# Reshaping a nanobody against an aphid MADF domain

Let's begin with the surface our nanobody covers: a mostly helical face of a MADF domain-containing protein from Aphidinae, where hydrophobic side chains lie among charged ones.

Here is the target: MASKLVFSPSEDEILIQEVQANSILYDLADANYKNIIMKDSIWTEISLKIGKSVDDTKKRWKNIRDSYSKNKRKPGTGSAATKKKWNFAPHLGFLDRVEYE

And here is the starting nanobody: EVQLVESGGGLVQPGGSLRLSCAASGVTSDINIMGWFRQAPGKGREFVATHLRGPNLGRTNYADSVKGRFTISRDNAGNSVYLQMNSLRAEDTAVYYCLFIEFSLGGGGRLSYYWGQGTQVTVSS

Here is the predicted structure of the unmutated complex.
């Protein structure tokens, strides 16, 4: 049975830090954003550091990014936004300065 | 076929230095990763450092436990990788394995992984 994507808190932290350090992976204005081989080589380097497959690493980042975007777009639901602070929000501010996918 | 030859391991006292070397032959791509993993007795393989090479691209990455003490580098041809290990500690004792990753033509994330046979590093009084 294939398990769900499982990243520990420390693995997620490494992933976020590595993506932040590599604008090619998220910033649509990066000159090399469309260079698939360059992006894949950097994803491979990150996956080695984390100890996960490249596909799982990319998938986890997509999940983190999408959750961040979703949580930012809950304006006006004040009571719903109060108690369950999403763990990664303080670390994802670099996405606010760029147009990202 | 890529082949890897590792050297430079040995016995050293705490605080000492060693330099590991790994030479790759049969390399055909301009974009590749060379690096080092290590395995201590009773433990799994642990990431140490990588050097990513490509056109206008040279990047290094390190495990937090070795930052500031270890330096990865390559020769001008890019087919040999080195790990300068300074300020060695007992916990650095392990078999160090060279890793080479080559990217397939046409992209798409297809990778070929090659491992060396390992070289022993022992840090002991």
């Amino acid at each position: 049975m294939a398990s769900k994507l499982v990243f520990s808190p420390s693995e997620d932290e490494i992933l976020i830090q590595e993506v932040q350090a590599n604008s090619i992976l998220y910033d649509l204005a990066d000159a090399n954003y469309k260079n698939i081989i360059m992006k894949d080589s950097i994803w491979t380097e990150i996956s080695l550091k984390i100890g996960k497959s490249v596909d799982d690493t990319k998938k986890r980042w997509k999940n983190i990014r999408d959750s961040y975007s979703k949580n930012k777009r809950k304006p006006g639901t004040g009571s719903a936004a109060t108690k369950k602070k999403w763990n990664f929000a303080p670390h994802l501010g670099f996405l606010d300065r760029v147009e990202y996918e | 076929e890529v082949q890897l030859v590792e050297s430079g391991g040995g016995l050293v006292q705490p605080g000492g230095s060693l330099r590991l070397s790994c030479a790759a032959s049969g390399v055909t791509s301009d974009i590749n990763i060379m690096g080092w993993f290590r395995q201590a007795p009773g433990k799994g393989r642990e990431f140490v450092a990588t050097h990513l090479r490509g056109p206008n691209l040279g990047r290094t990455n390190y495990a937090d436990s070795v930052k500031g003490r270890f330096t990865i580098s390559r020769d001008n041809a890019g087919n040999s990788v080195y790990l300068q290990m300074n300020s060695l500690r007992a916990e650095d004792t392990a078999v160090y394995y060279c890793l080479f990753i080559e990217f397939s033509l046409g992209g798409g994330g297809r990778l070929s992984y090659y491992w060396g046979q390992g070289t022993q590093v022992t840090v002991s009084s």

Every structure and binding effect we discuss is computed, and none is measured. Numbering runs sequentially along each chain, without an antibody scheme. Each step mutates the template, our best design so far, and is judged against it. Mutated residues belong to the binder, and the residues they touch belong to the target.

## 1. Position 109

We start in CDR3 with valine in place of Gly109, which only grazes Asp40. For this binder, the mutation is predicted to help binding. Val109 packs against Ile36, Ile37 and Asp40, and the binder's Leu105 gains contact with Ile36. A branched side chain probably covers hydrophobic surface that glycine leaves bare. Valine joins the template.

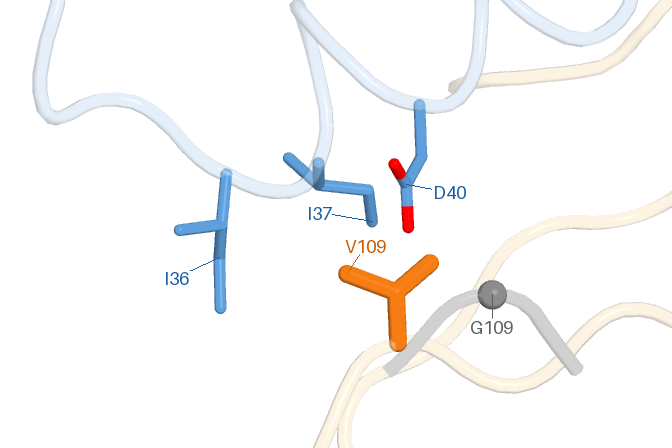
Valine in place of Gly109, with the old residue gray, the new orange, and target Ile36, Ile37 and Asp40 blue. Only one of the repeated predictions is pictured each time, with dashes for its possible hydrogen bonds; only those that persist from model to model count as bonds in the text.

## 2. Position 57

In CDR2, we put arginine in place of Leu57, which brushes Met38 and Ser41. The predicted hold on the target is looser. Arginine finds no lasting contact, perhaps because its charge suits methionine poorly. Leucine stays.

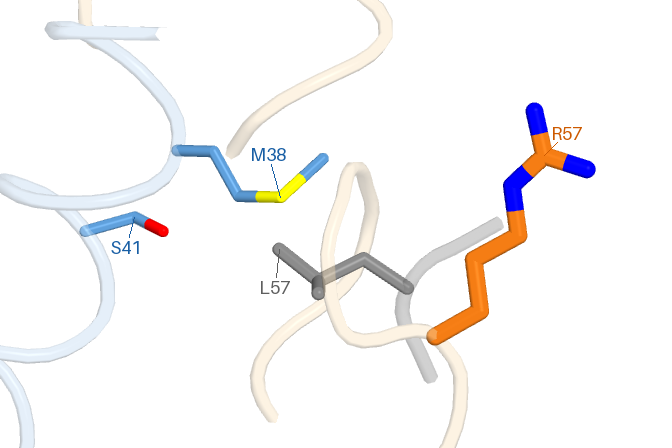
Arginine in place of Leu57, near target Met38 and Ser41.

## 3. Position 57

Now take phenylalanine in place of Leu57, with the same light contacts at stake. The binder is expected to bind more readily. The ring rests on Met38, plausibly a good match, since aromatic rings pair well with methionine. Elsewhere, binder Thr50 hydrogen-bonds to target Glu45 and binder Arg59 forms a salt bridge with target Glu18, though binder Ile101 leaves target Thr44. We carry phenylalanine forward.

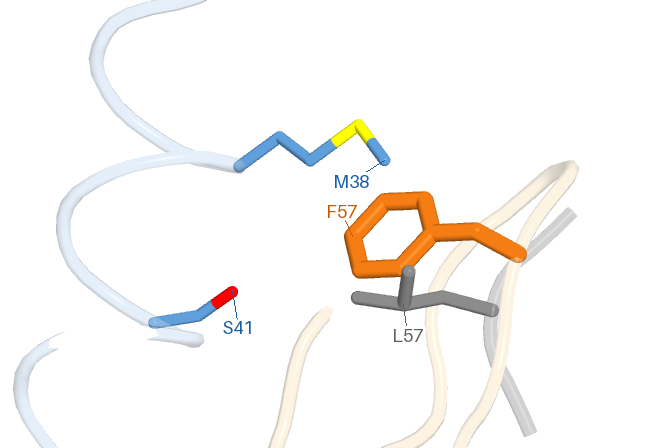
Phenylalanine in place of Leu57, near target Met38 and Ser41.

## 4. Position 31

In CDR1, we try arginine in place of Ile31, which lies against Ile37. This greatly hinders predicted binding. Arginine still reaches Ile37, but the Thr50 and Arg59 contacts we just gained disappear. A long, charged residue on this hydrophobic spot may shift the whole binder. We keep isoleucine.

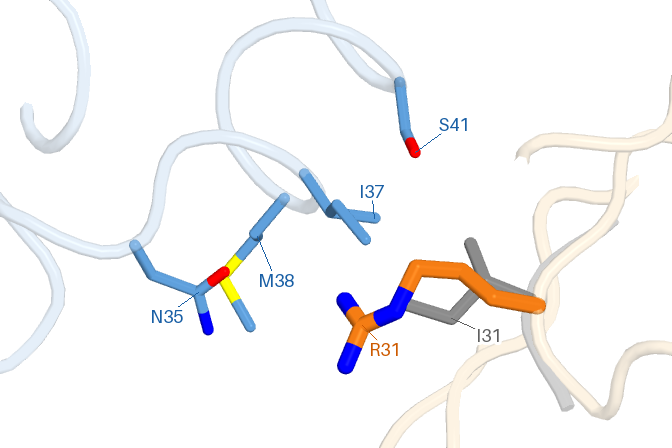
Arginine in place of Ile31, with target Asn35, Ile37, Met38 and Ser41.

## 5. Position 103

Next comes tryptophan in place of Phe103, a CDR3 residue spanning Ile37, Ser41 and Thr44. The modelled hold becomes far looser. Tryptophan keeps Ser41 and Thr44 and hydrogen-bonds to Asp40, but leaves Ile37. The binder's Leu105 also loses Ile36, and its Val109 loses Ile37. The larger ring seems to disturb the loop's hydrophobic packing, so we set it aside.

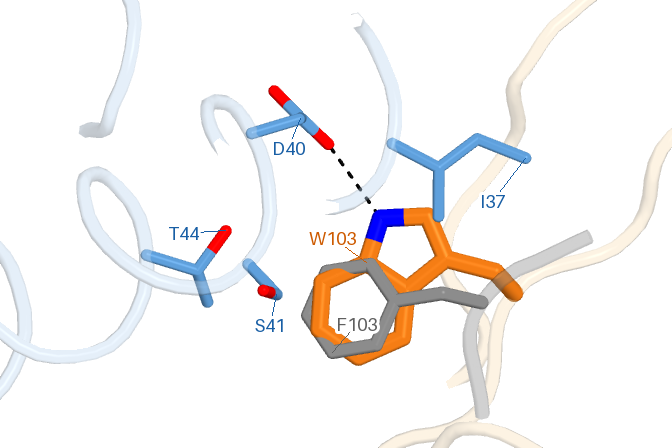
Tryptophan in place of Phe103, with target Ile37, Asp40, Ser41 and Thr44.

## 6. Positions 31, 101, 103 and 104

Here we combine threonine in place of Ile31, serine in place of Ile101, leucine in place of Phe103 and alanine in place of Ser104. Ile31 and Phe103 share Ile37, which Ser104 grazes, while Ile101 meets Leu48. The binder is predicted to bind far less readily. No reliable placement emerges. Shrinking several hydrophobic side chains could explain that, but we cannot single one out. The template stands.

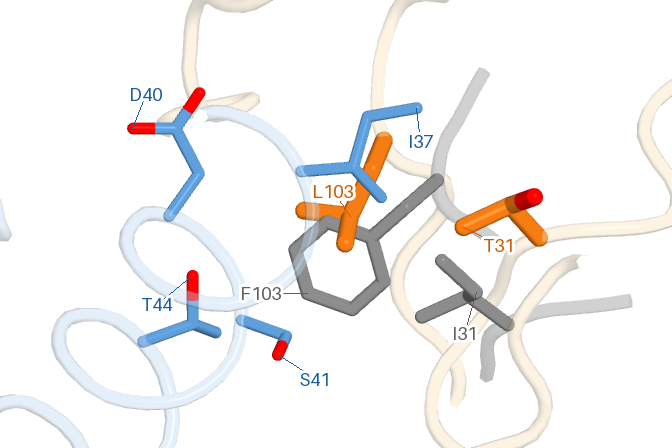
Leucine in place of Phe103 and threonine in place of Ile31, with target Ile37, Asp40, Ser41 and Thr44.

## 7. Position 109

What about glycine in place of Val109, which covers Ile36, Ile37 and Asp40? The reversal hinders computed binding. Glycine makes no stable contact, the binder's Phe103 loses Ile37, and its Leu105 loses Ile36. Valine appears to support its neighbours too, and we retain it.

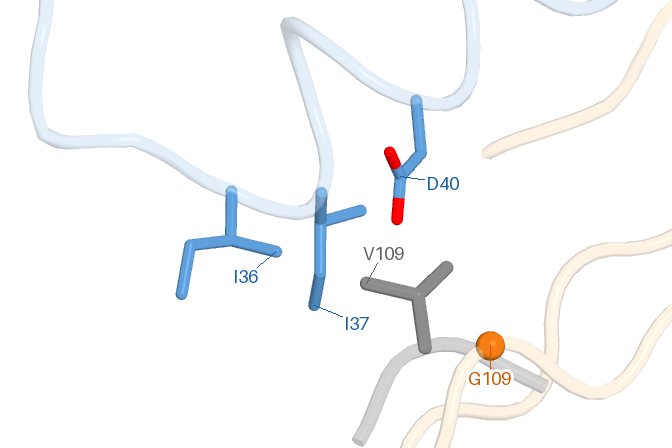
Glycine in place of Val109, near target Ile36, Ile37 and Asp40.

## 8. Positions 33, 99, 109 and 111

This step brings glutamine in place of Ile33, alanine in place of Leu99, tyrosine in place of Val109 and asparagine in place of Leu111. Ile33, in CDR1, touches Thr44, Glu45 and Leu48. In CDR3, Leu99 meets Leu48, Val109 covers Ile36, Ile37 and Asp40, and Leu111 meets Thr44. The predicted hold is much looser. The complex has no dependable arrangement, possibly because so much hydrophobic packing changes together. We keep none of these mutations.

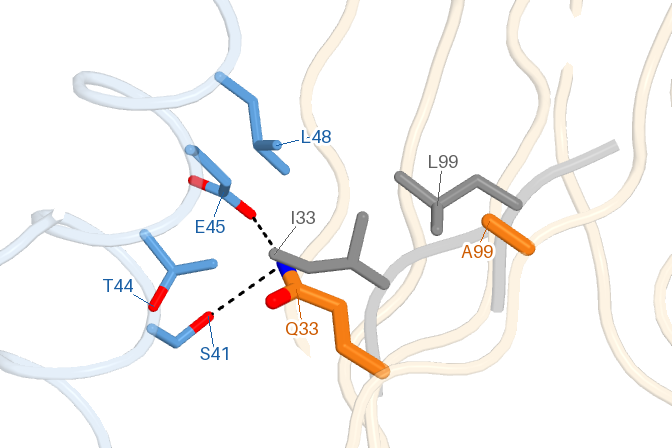
Glutamine in place of Ile33 and alanine in place of Leu99, with target Ser41, Thr44, Glu45 and Leu48.

## 9. Position 104

Consider isoleucine in place of Ser104, a CDR3 residue just skimming Ile37. The binder is expected to bind less readily. Isoleucine settles against nothing on the target, and the contacts offer little explanation for the decline. Serine remains.

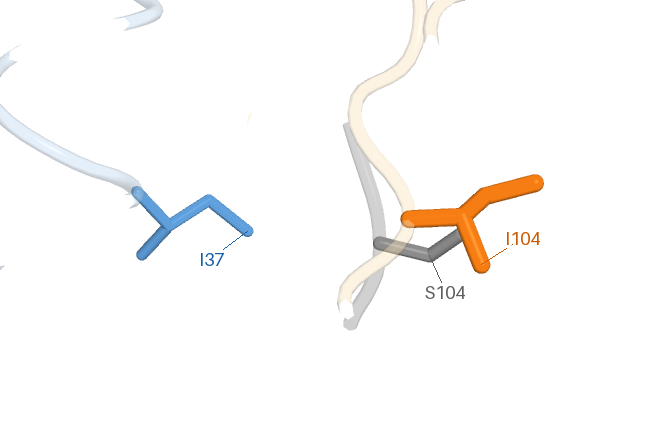
Isoleucine in place of Ser104, near target Ile37.

## 10. Positions 33, 57, 103 and 105

We now have alanine in place of Ile33, tyrosine in place of Phe57, tyrosine in place of Phe103 and valine in place of Leu105. The originals together cover Ile36, Ile37, Met38, Ser41, Thr44, Glu45 and Leu48. The combination strongly hinders predicted binding. The binder cannot be placed with confidence. Smaller aliphatic side chains and more polar rings may both contribute. The template is unchanged.

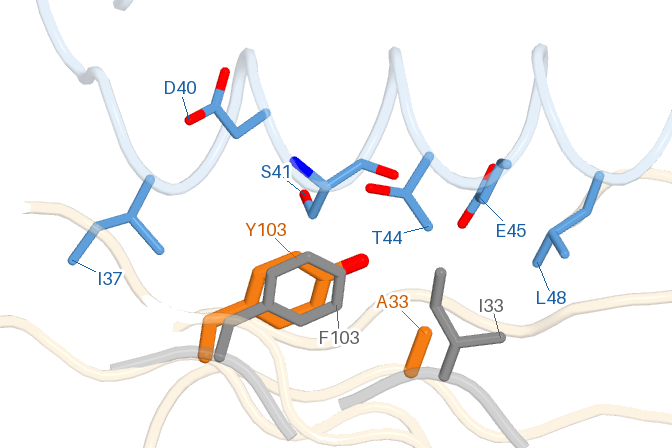
Tyrosine in place of Phe103 and alanine in place of Ile33, with target Ile37, Ser41, Thr44 and Leu48.

## 11. Positions 52, 57, 103 and 111

Take arginine in place of Leu52, tryptophan in place of Phe57, tyrosine in place of Phe103 and serine in place of Leu111. Leu52, in CDR2, touches Ser41 and Ile42; Phe57 touches Met38; Phe103 spans Ile37, Ser41 and Thr44; and Leu111 meets Thr44. The computed hold loosens.

Arg52 gains a salt bridge to Glu45 while the binder's Arg59 loses its own, so the arginines may compete. Trp57 keeps Met38, Tyr103 hydrogen-bonds to Thr44 but leaves Ile37, and Ser111 loses contact. We cannot apportion the effect, and we drop the set.

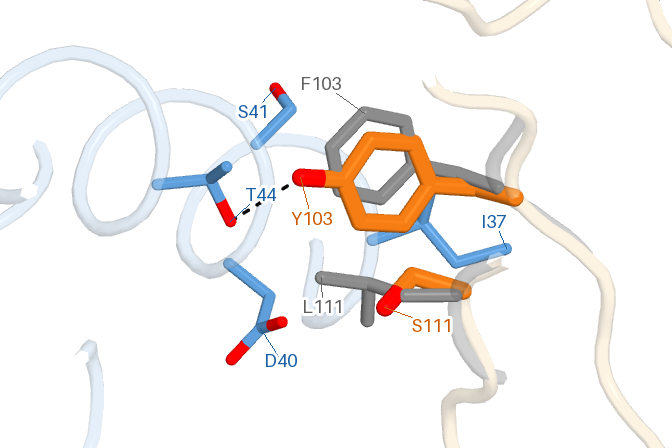
Tyrosine in place of Phe103 and serine in place of Leu111, with target Ile37, Asp40, Ser41 and Thr44.

## 12. Positions 101, 106, 111 and 113

Within CDR3, we try valine in place of Ile101, aspartate in place of Gly106, serine in place of Leu111 and lysine in place of Tyr113. Ile101 meets Leu48, Gly106 has no steady partner, Leu111 meets Thr44, and Tyr113 grazes Thr44 and Val54. The binder is predicted to bind more readily. Yet Val101 only brushes Thr44, Lys113 only brushes Leu48, and Asp106 and Ser111 make no lasting contact. These contacts don't explain the gain, so all four enter the template without individual credit.

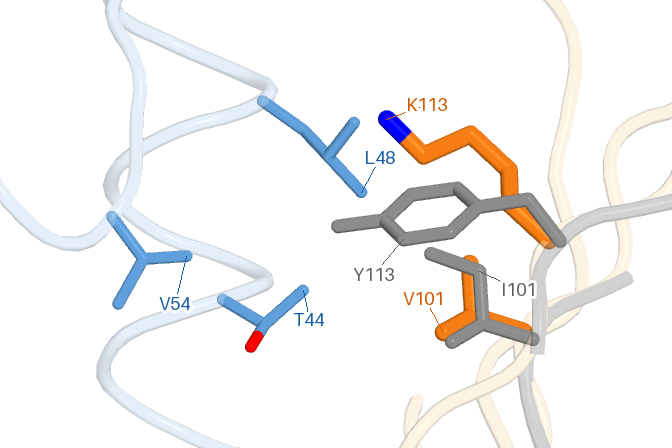
Valine in place of Ile101 and lysine in place of Tyr113, with target Thr44, Leu48 and Val54.

## 13. Position 103

Now we isolate tyrosine in place of Phe103, whose ring covers Ile37, Ser41 and Thr44. The mutation hinders modelled binding. Tyrosine hydrogen-bonds to Thr44 but leaves Ile37, and the binder's Leu105 loses Ile36. As with tryptophan, the new bond apparently cannot repay the lost packing. Phenylalanine stays.

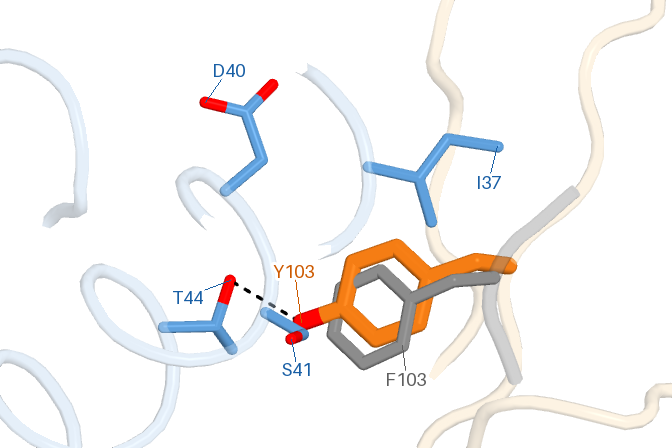
Tyrosine in place of Phe103, with target Ile37, Asp40, Ser41 and Thr44.

## 14. Position 109

Next is threonine in place of Val109, which sits against Ile36, Ile37 and Asp40. The predicted hold is neither appreciably tighter nor looser. Threonine hydrogen-bonds to Asp40 but gives up both isoleucines, and the binder's Leu105 loses Ile36. Here the exchange seems to balance, perhaps because threonine preserves valine's shape. We keep valine.

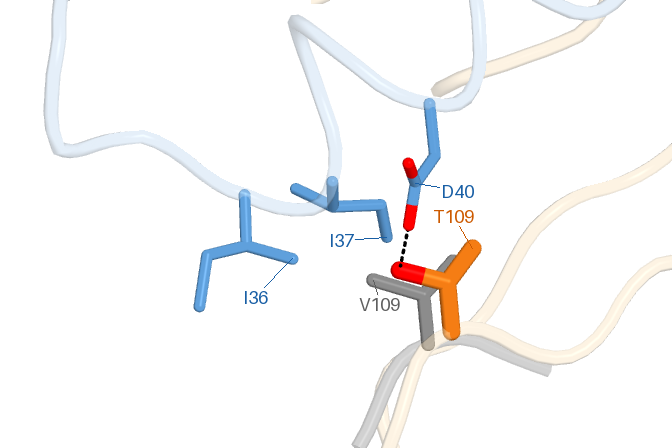
Threonine in place of Val109, with target Ile36, Ile37 and Asp40.

## 15. Position 105

We put isoleucine in place of Leu105, the CDR3 residue lying across Ile36 and Ile37. The binder is expected to bind much as before. Isoleucine retains only Ile37, which suggests that this position need not reach both. Leucine remains.

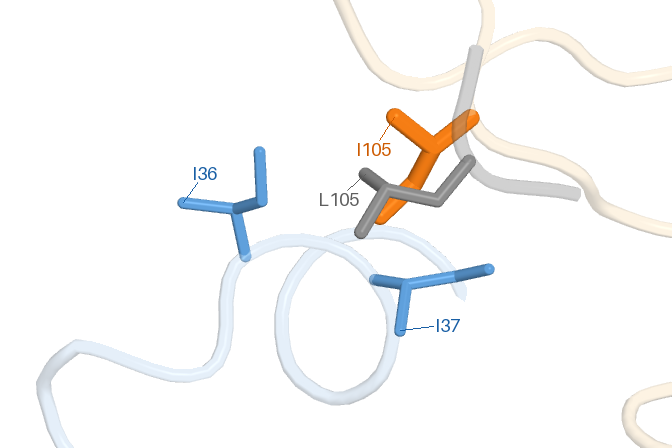
Isoleucine in place of Leu105, with target Ile36 and Ile37.

## 16. Position 105

And glutamine in place of Leu105, facing the same Ile36 and Ile37? This mutation is predicted to be roughly neutral for binding. Glutamine keeps only Ile36. The position apparently tolerates a polar side chain, and the template stays as it is.

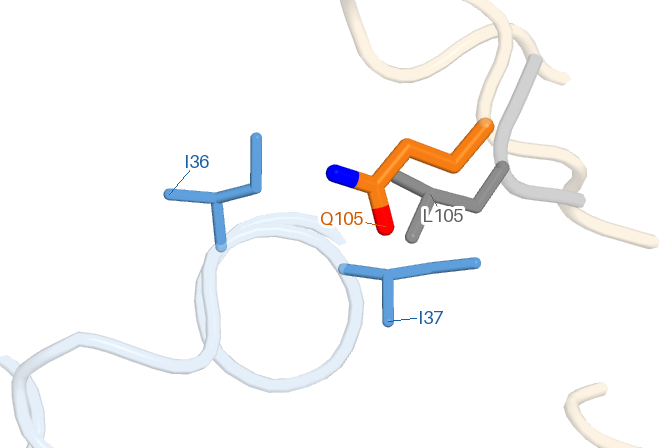
Glutamine in place of Leu105, with target Ile36 and Ile37.

## What this target wants

Our best design comes from step 12 and carries Phe57, Val101, Asp106, Val109, Ser111 and Lys113. Its interface is confidently modelled, and its predicted binding is far better than at the start.

Here is its sequence: EVQLVESGGGLVQPGGSLRLSCAASGVTSDINIMGWFRQAPGKGREFVATHLRGPNFGRTNYADSVKGRFTISRDNAGNSVYLQMNSLRAEDTAVYYCLFVEFSLDGGVRSSKYWGQGTQVTVSS

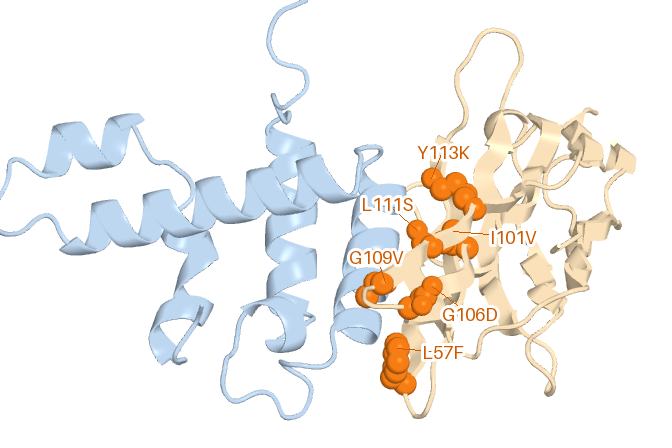
The final complex, with the target pale blue, the binder pale orange, and side chains that differ from the start as orange spheres.

The predictions favor hydrophobic cover over the target's Ile36, Ile37 and Met38. On the binder, that means isoleucine at 31, phenylalanine at 57 and 103, and a small branched residue, valine or threonine, at 109. Position 105 is more forgiving.

Farther along, binder Ile33, Phe37, Phe47 and Leu99 surround target Leu48, and binder Leu52 covers target Ser41 and Ile42. Binder Thr50, Arg59 and Asn61 supply polar partners for the target's Glu45, Glu18 and Lys49. None of these binder residues is tested alone, so their importance is inferred from the structure.

The predictions argue against arginine at binder positions 31 and 57, isoleucine at 104, glycine at 109, and larger rings at 103, even when those rings add a hydrogen bond.